# Designing a nanobody against an ABM domain protein

The target is an ABM domain-containing protein from Micrococcales.

Target sequence: MSIVVVARLFPKPGRKADFLAALEAASPAIHAERGCELYAGHEAPDGSLVLIEKWATQADLDAHAVGEPVLAYRAAKAEFEERPPVVEALVPLGYGDATRGTV

Starting nanobody: QVQLVESGGGSVQAGGSLRLSCAASGSTSIIYAMGWFRQAPGKEREGVAALLVSSSITYYANSVKGRFTVSLDNAKNTVYLQMNSLKPEDTALYYCAAFARVLPGTSGPSGLDYWGQGTQVTVSA

In silico complex, binder last:
Amino acid sequence: MSIVVVARLFPKPGRKADFLAALEAASPAIHAERGCELYAGHEAPDGSLVLIEKWATQADLDAHAVGEPVLAYRAAKAEFEERPPVVEALVPLGYGDATRGTV
Amino acid sequence: QVQLVESGGGSVQAGGSLRLSCAASGSTSIIYAMGWFRQAPGKEREGVAALLVSSSITYYANSVKGRFTVSLDNAKNTVYLQMNSLKPEDTALYYCAAFARVLPGTSGPSGLDYWGQGTQVTVSA
Repeated sequence: MSIVVVARLFPKPGRKADFLAALEAASPAIHAERGCELYAGHEAPDGSLVLIEKWATQADLDAHAVGEPVLAYRAAKAEFEERPPVVEALVPLGYGDATRGTV
Repeated sequence: QVQLVESGGGSVQAGGSLRLSCAASGSTSIIYAMGWFRQAPGKEREGVAALLVSSSITYYANSVKGRFTVSLDNAKNTVYLQMNSLKPEDTALYYCAAFARVLPGTSGPSGLDYWGQGTQVTVSA
């Protein structure tokens, strides 16, 4: 059962470029992890970031949570973070066409 | 809130051992994973070892595999890092971190990253 994660991230004022550099640097290795089906950052109009993730299984997400790529990312972004992220792990509804009804 | 306090750092000769401790207090039931990070002078902070609290799954950086062991004492809410066969390149400020994440279909203050103040480890040749 796939797991969808949505995270809102809050860079410090004036440090967004540094935060983005940390996310960019970590992304290729995270994309190479087993079960990573989506790991996509977005800029929100208020200056925060929205990260949308999809993992093939809970076991894959669990391995990611303690994996070297995300540990490196967390170490790198810590200085540039205004406040803790808000994270939601979601269960897909899967309505309609599988391509357009799922992330 | 979760608060983390590291201890056990110090100076040791190459080949020696140290055991670091990280005591967690506060709302510790929300902790999903805990990990150890280090930062040498002039270097970026890097991940060393981590574990999932509920499943005993562990992770180690390649540079420390076979030498370092991370473990958890749930009764004391304390994570340990046993460091054996220490090398001068292991010299760094070592940080404990805790990570919270909610289960699928729920919401909350998950994703909060908590950091300790760090404890110094110095390994002389």

The site spans a helical stretch from target Q58 to A78, strand residues V5 and V87 to A89, and nearby loops. Numbering is sequential along each chain, without an antibody scheme.

All structures and binding effects here are computed estimates that only experiments could confirm. Each step makes substitutions in the nanobody and compares the result with the parent sequence, the best design so far. The starting nanobody cannot be placed reliably on the target.

## 1. L52A, R101A and G111L

Problem: What happens with L52A in CDR2, plus R101A and G111L in CDR3?

Solution: The variant ranks lower and is dropped. Two large side chains shrink and a flexible glycine gains bulk, but neither design docks convincingly, so contacts cannot explain the difference.

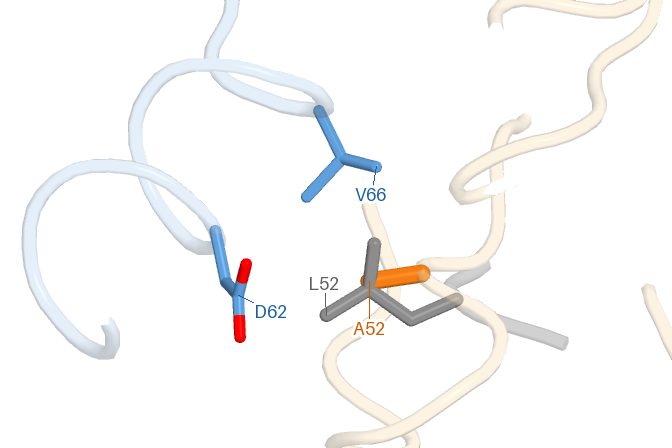
L52A near target D62 and V66, with the old side chain gray, the new one orange and target residues blue. In every panel, a dashed line is a polar contact in that particular model; a bond that most other predictions lack is treated as absent in the text.

## 2. I57L

Problem: Does I57L in CDR2 matter?

Solution: It is predicted to boost binding and is kept. The nanobody now has a well-defined pose, with L57 resting against target D62, A63 and V66. Leucine branches farther from the backbone than isoleucine, which may fit this helix surface better.

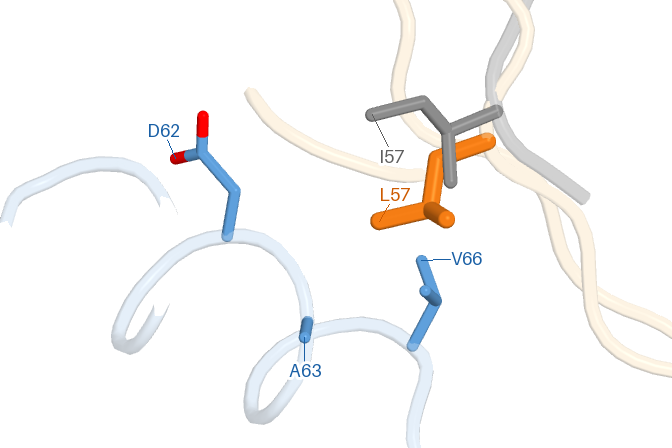
I57L with target D62, A63 and V66.

## 3. A50G and L51E

Problem: How does CDR2 respond to A50G with L51E?

Solution: Predicted affinity is far lower, so the parent sequence stays. In the parent, A50 sits against target V66 and L71, while L51 grazes V66. The variant has no dependable pose. Removing a methyl group and adding charge could each be costly beside this hydrophobic patch.

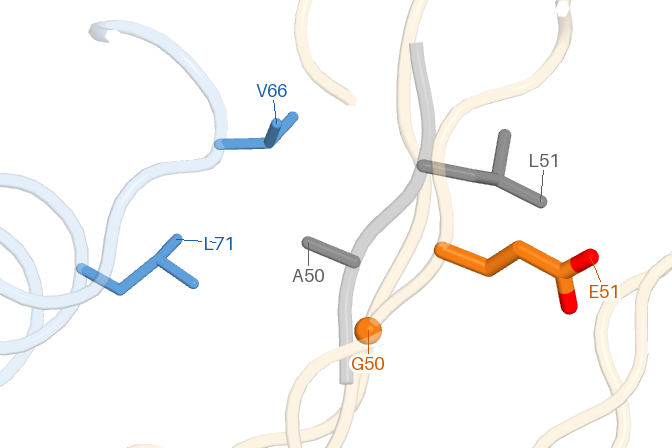
A50G and L51E with target V66 and L71.

## 4. F99Q

Problem: What does F99Q do in CDR3?

Solution: The rank is about the same, and the parent sequence stands. F99 lies against target L71 and R74, whereas the polar glutamine only brushes A65 and R74. The aromatic ring appears dispensable.

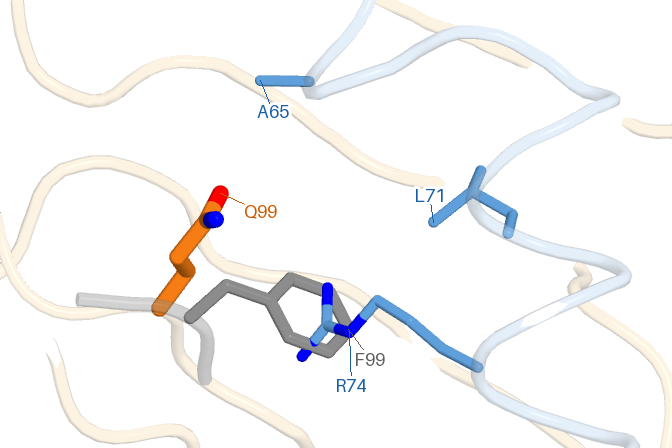
F99Q with target A65, L71 and R74.

## 5. L57A and L112Y

Problem: How do L57A in CDR2 and L112Y in CDR3 fare?

Solution: The pair ranks lower and is set aside. The parent's L57 covers target D62, A63 and V66, and L112 skims target P84 to V86. The variant's placement is uncertain. Trimming L57 is a plausible cause given step 2, though the bulkier tyrosine may contribute.

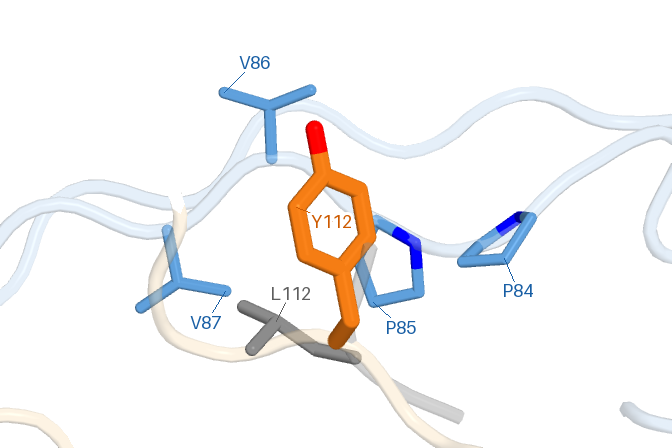
L112Y with target P84, P85, V86 and V87.

## 6. Y32M, G111L and D113P

Problem: What follows from Y32M in CDR1 with G111L and D113P in CDR3?

Solution: The combination is predicted to diminish binding greatly and is discarded. In the parent, Y32 hydrogen-bonds to target D62, D113 forms salt bridges with target R74 and K77, and G111 grazes target P85. Methionine and proline cannot reproduce those polar bonds, and the pose becomes unreliable, though no single substitution can be blamed.

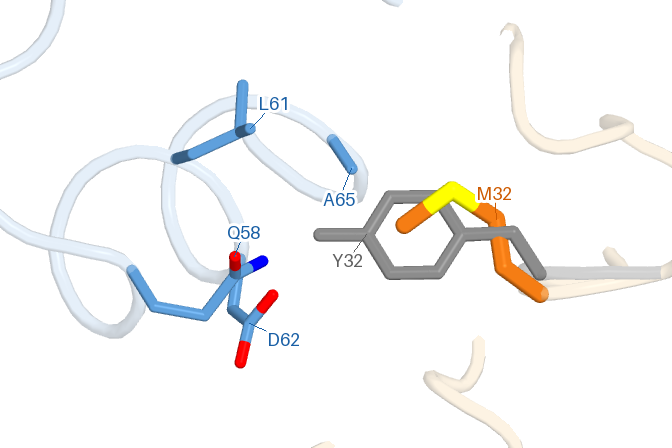
Y32M, laid onto the earlier design's pose, with target Q58, L61, D62 and A65.

## 7. F99D and L103F

Problem: What do F99D and L103F do together in CDR3?

Solution: They rank higher and are carried forward. D99 trades the ring's packing for light contact with target A65 and R74, while F103 presses against target A89, which leucine only brushed. Nanobody F37 gains contact with target R74, and R101 with target V87. Nanobody V102 also forms a backbone hydrogen bond with V87, suggesting that CDR3 settles better along the strand.

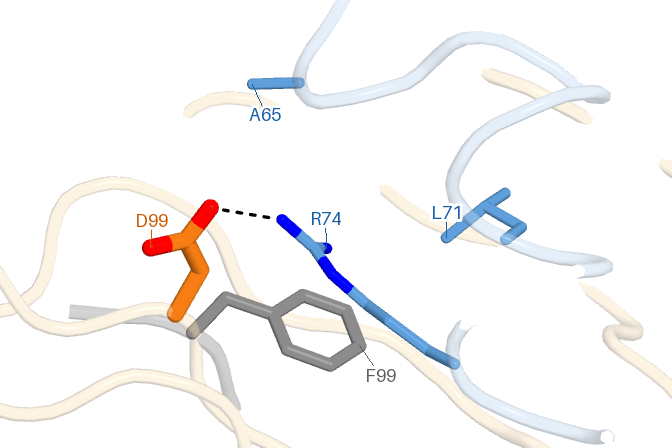
F99D with target A65, L71 and R74.

## 8. S55G, S56D and R101M

Problem: What is the effect of S55G and S56D in CDR2 with R101M in CDR3?

Solution: Predicted affinity is higher, and all three are kept. Positions 55 and 56 make no lasting target contact before or after. Where R101 meets only target V87, M101 reaches V5, L61, V87 and A89. A flexible, uncharged side chain plausibly suits this hydrophobic cluster, though its contribution is not isolated.

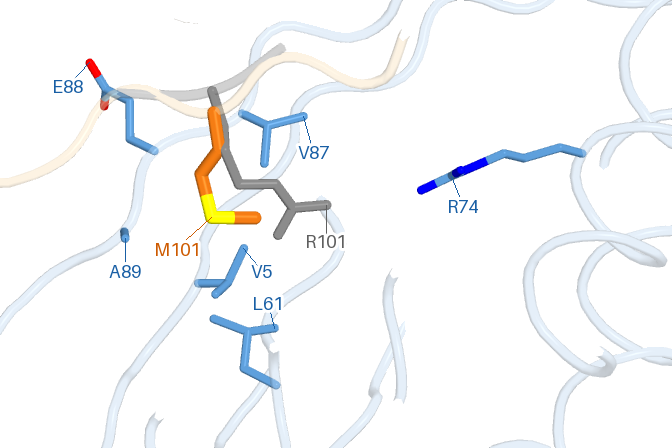
R101M with target V5, L61, R74, V87, E88 and A89.

## 9. A100P and G111S

Problem: How does CDR3 take A100P and G111S?

Solution: This variant ranks higher and becomes the parent sequence. Like alanine, P100 grazes target V87, and it adds a light touch on P85. S111 brushes target P84, where glycine had no steady partner. Both substitutions restrict backbone freedom, which may matter more than these faint contacts.

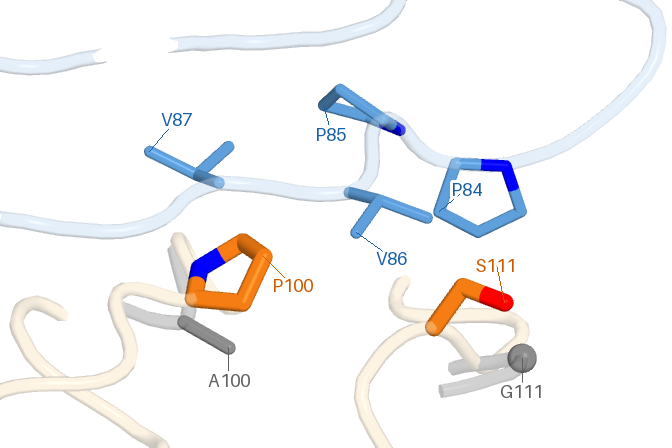
G111S and A100P with target P84, P85, V86 and V87.

## 10. V53T and T106S

Problem: Do V53T in CDR2 and T106S in CDR3 make a difference?

Solution: They are predicted to boost binding, and both are retained. One adds a hydroxyl and the other removes a methyl group. Neither position holds a target contact in either design, so the contacts leave the gain unexplained.

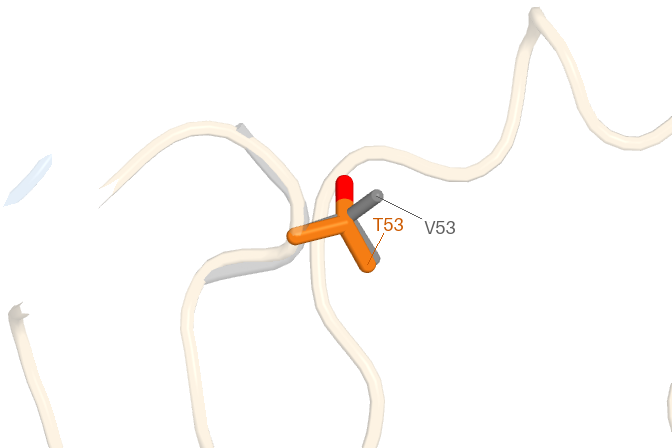
V53T, with no target residue close enough to be drawn.

## 11. L51F and D99E

Problem: What comes of L51F in CDR2 with D99E in CDR3?

Solution: The design ranks lower and is not kept. F51 merely skims target V66, as leucine does. The longer E99 forms a salt bridge with target R74, which D99 only brushes, and nanobody L52 gains contact with V66. These additions do not explain the decline; the larger ring at 51 may fit the nanobody poorly.

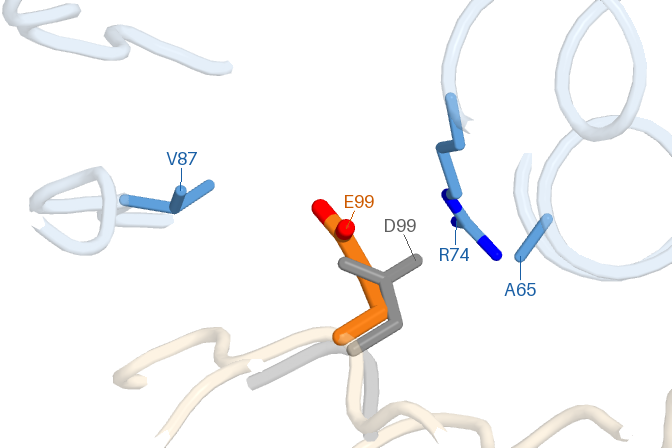
D99E with target A65, R74 and V87.

## 12. G108S

Problem: What does G108S change in CDR3?

Solution: Predicted affinity is essentially unchanged, so glycine stays. Neither residue engages the target steadily. Nanobody Y114 gains hydrogen bonds with target R74 and K77, without evident benefit.

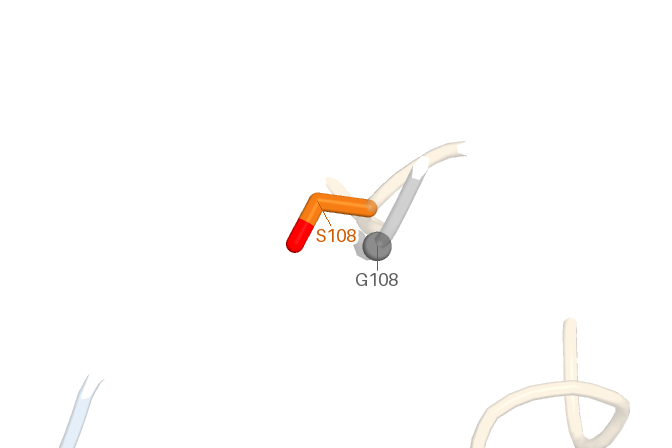
G108S, with no target residue near enough to be drawn.

## 13. A97G and F103Y

Problem: How do A97G and F103Y in CDR3 compare with the parent sequence?

Solution: They are predicted to diminish binding and are dropped. Position 97 still grazes target R74. Y103 keeps the contact with target A89 and adds a hydrogen bond to Q58, while nanobody D99 gains a salt bridge with target R74. However, M101 loses target L61. Poorer hydrophobic packing or glycine's flexibility may outweigh the polar gains.

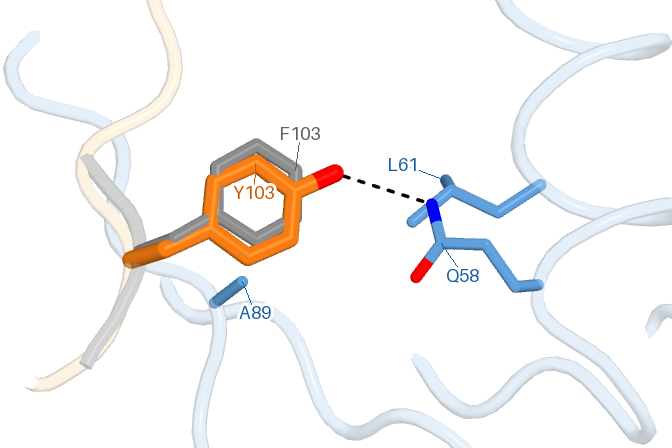
F103Y with target Q58, L61 and A89.

## 14. L51I, Y59N and P100I

Problem: What about L51I and Y59N in CDR2 with P100I in CDR3?

Solution: The trio ranks far lower, leaving the parent sequence in place. Y59 spans target V66, E68 and L71, but the smaller N59 retains only V66, despite hydrogen-bonding to its backbone. Positions 51 and 100 keep their slight contacts with target V66 and V87. Losing the ring probably hurts, as may losing proline's rigidity.

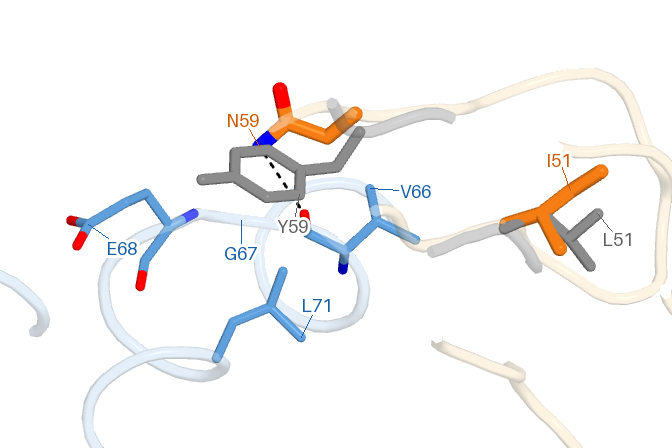
Y59N and L51I with target V66, G67, E68 and L71.

## 15. Y32F and L51R

Problem: Where do Y32F in CDR1 and L51R in CDR2 lead?

Solution: Predicted affinity is much lower, and neither is kept. F32 still lies against target L61 and A65 but lacks the hydroxyl, and the hydrogen bonds to Q58 and D62 disappear. R51 brings charge while still only grazing target V66. Nanobody M101 also loses target V5 and L61, and F37 loses R74, suggesting a wider disturbance.

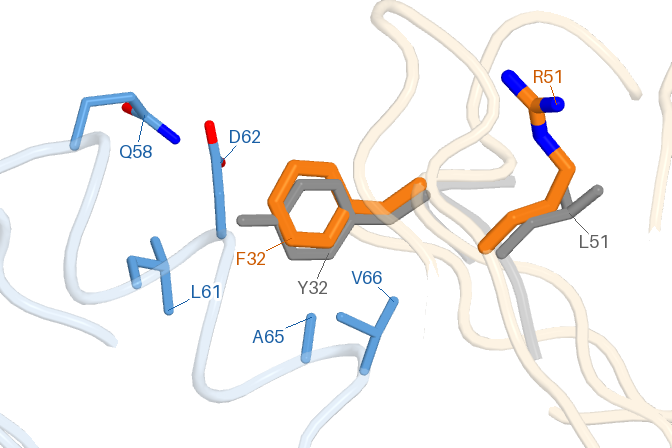
Y32F and L51R with target Q58, L61, D62, A65 and V66.

## 16. A50W and D99F

Problem: What results from A50W in CDR2 and D99F in CDR3?

Solution: The pair ranks far lower and is discarded. W50 keeps alanine's contacts with target V66 and L71 and hydrogen-bonds to the A65 backbone. F99 leans on target R74 and V87, more closely engaged than aspartate, but nanobody A98 loses its backbone hydrogen bond with R74. Two large rings may crowd the interface.

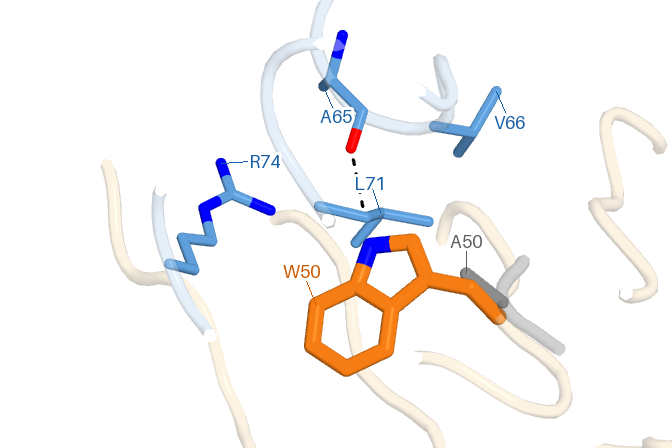
A50W with target A65, V66, L71 and R74.

## 17. Y32I and A33W

Problem: How does CDR1 respond to Y32I with A33W?

Solution: Predicted affinity falls sharply, so the parent sequence remains. The variant can no longer be positioned with confidence. Isoleucine cannot supply Y32's hydrogen bonds to target Q58 and D62, and tryptophan may be too large where A33 skims target A65 and V66.

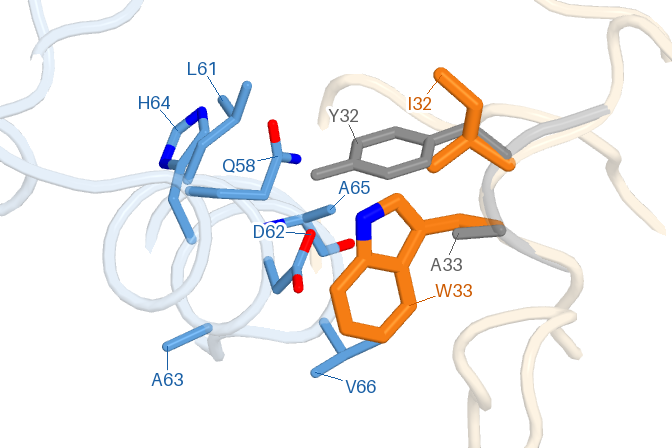
Y32I and A33W, laid onto the earlier design's pose, with target Q58 and L61 through V66.

## What this target wants from a binder

The best design comes from step 10. It ranks far higher than the start and has a confidently predicted interface, carrying V53T, S55G, S56D, I57L, F99D, A100P, R101M, L103F, T106S and G111S.

Final nanobody: QVQLVESGGGSVQAGGSLRLSCAASGSTSIIYAMGWFRQAPGKEREGVAALLTSGDLTYYANSVKGRFTVSLDNAKNTVYLQMNSLKPEDTALYYCAADPMVFPGSSGPSSLDYWGQGTQVTVSA

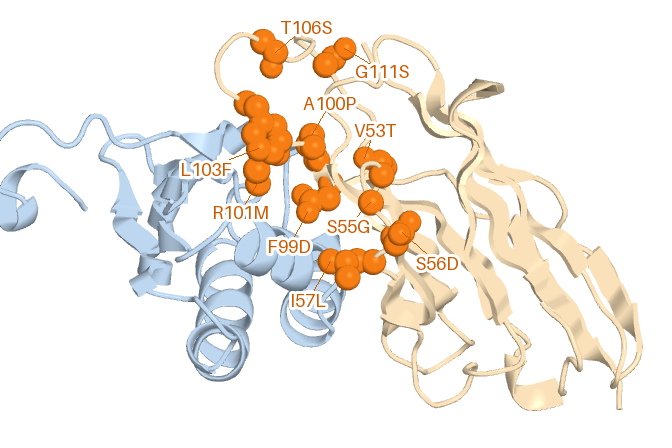
The final complex, with the target pale blue, the nanobody pale orange and side chains that differ from the start as orange spheres.

Along the target's helices, the predictions favor nanobody tyrosine 32, whose ring covers target L61 and A65 while its hydroxyl can bond to Q58 and D62. Around target V66, they favor a small alanine at 50, leucine at 57 and an aromatic tyrosine at 59. Framework F37, R45 and W115 extend coverage over target L71 to A78.

Along the strand, they favor hydrophobic methionine at 101 and phenylalanine at 103, with the V102 backbone hydrogen-bonded to target V87 and A89. Nanobody A98 and Y114 hold target R74, while position 99 needs no ring.

The predictions argue against replacing Y32, Y59 or L51, or adding bulk at 33 or 50, although all of these were tested only in combinations. They also give little reason to trade packing for an extra hydrogen bond or salt bridge, since several variants gain such bonds and still rank lower.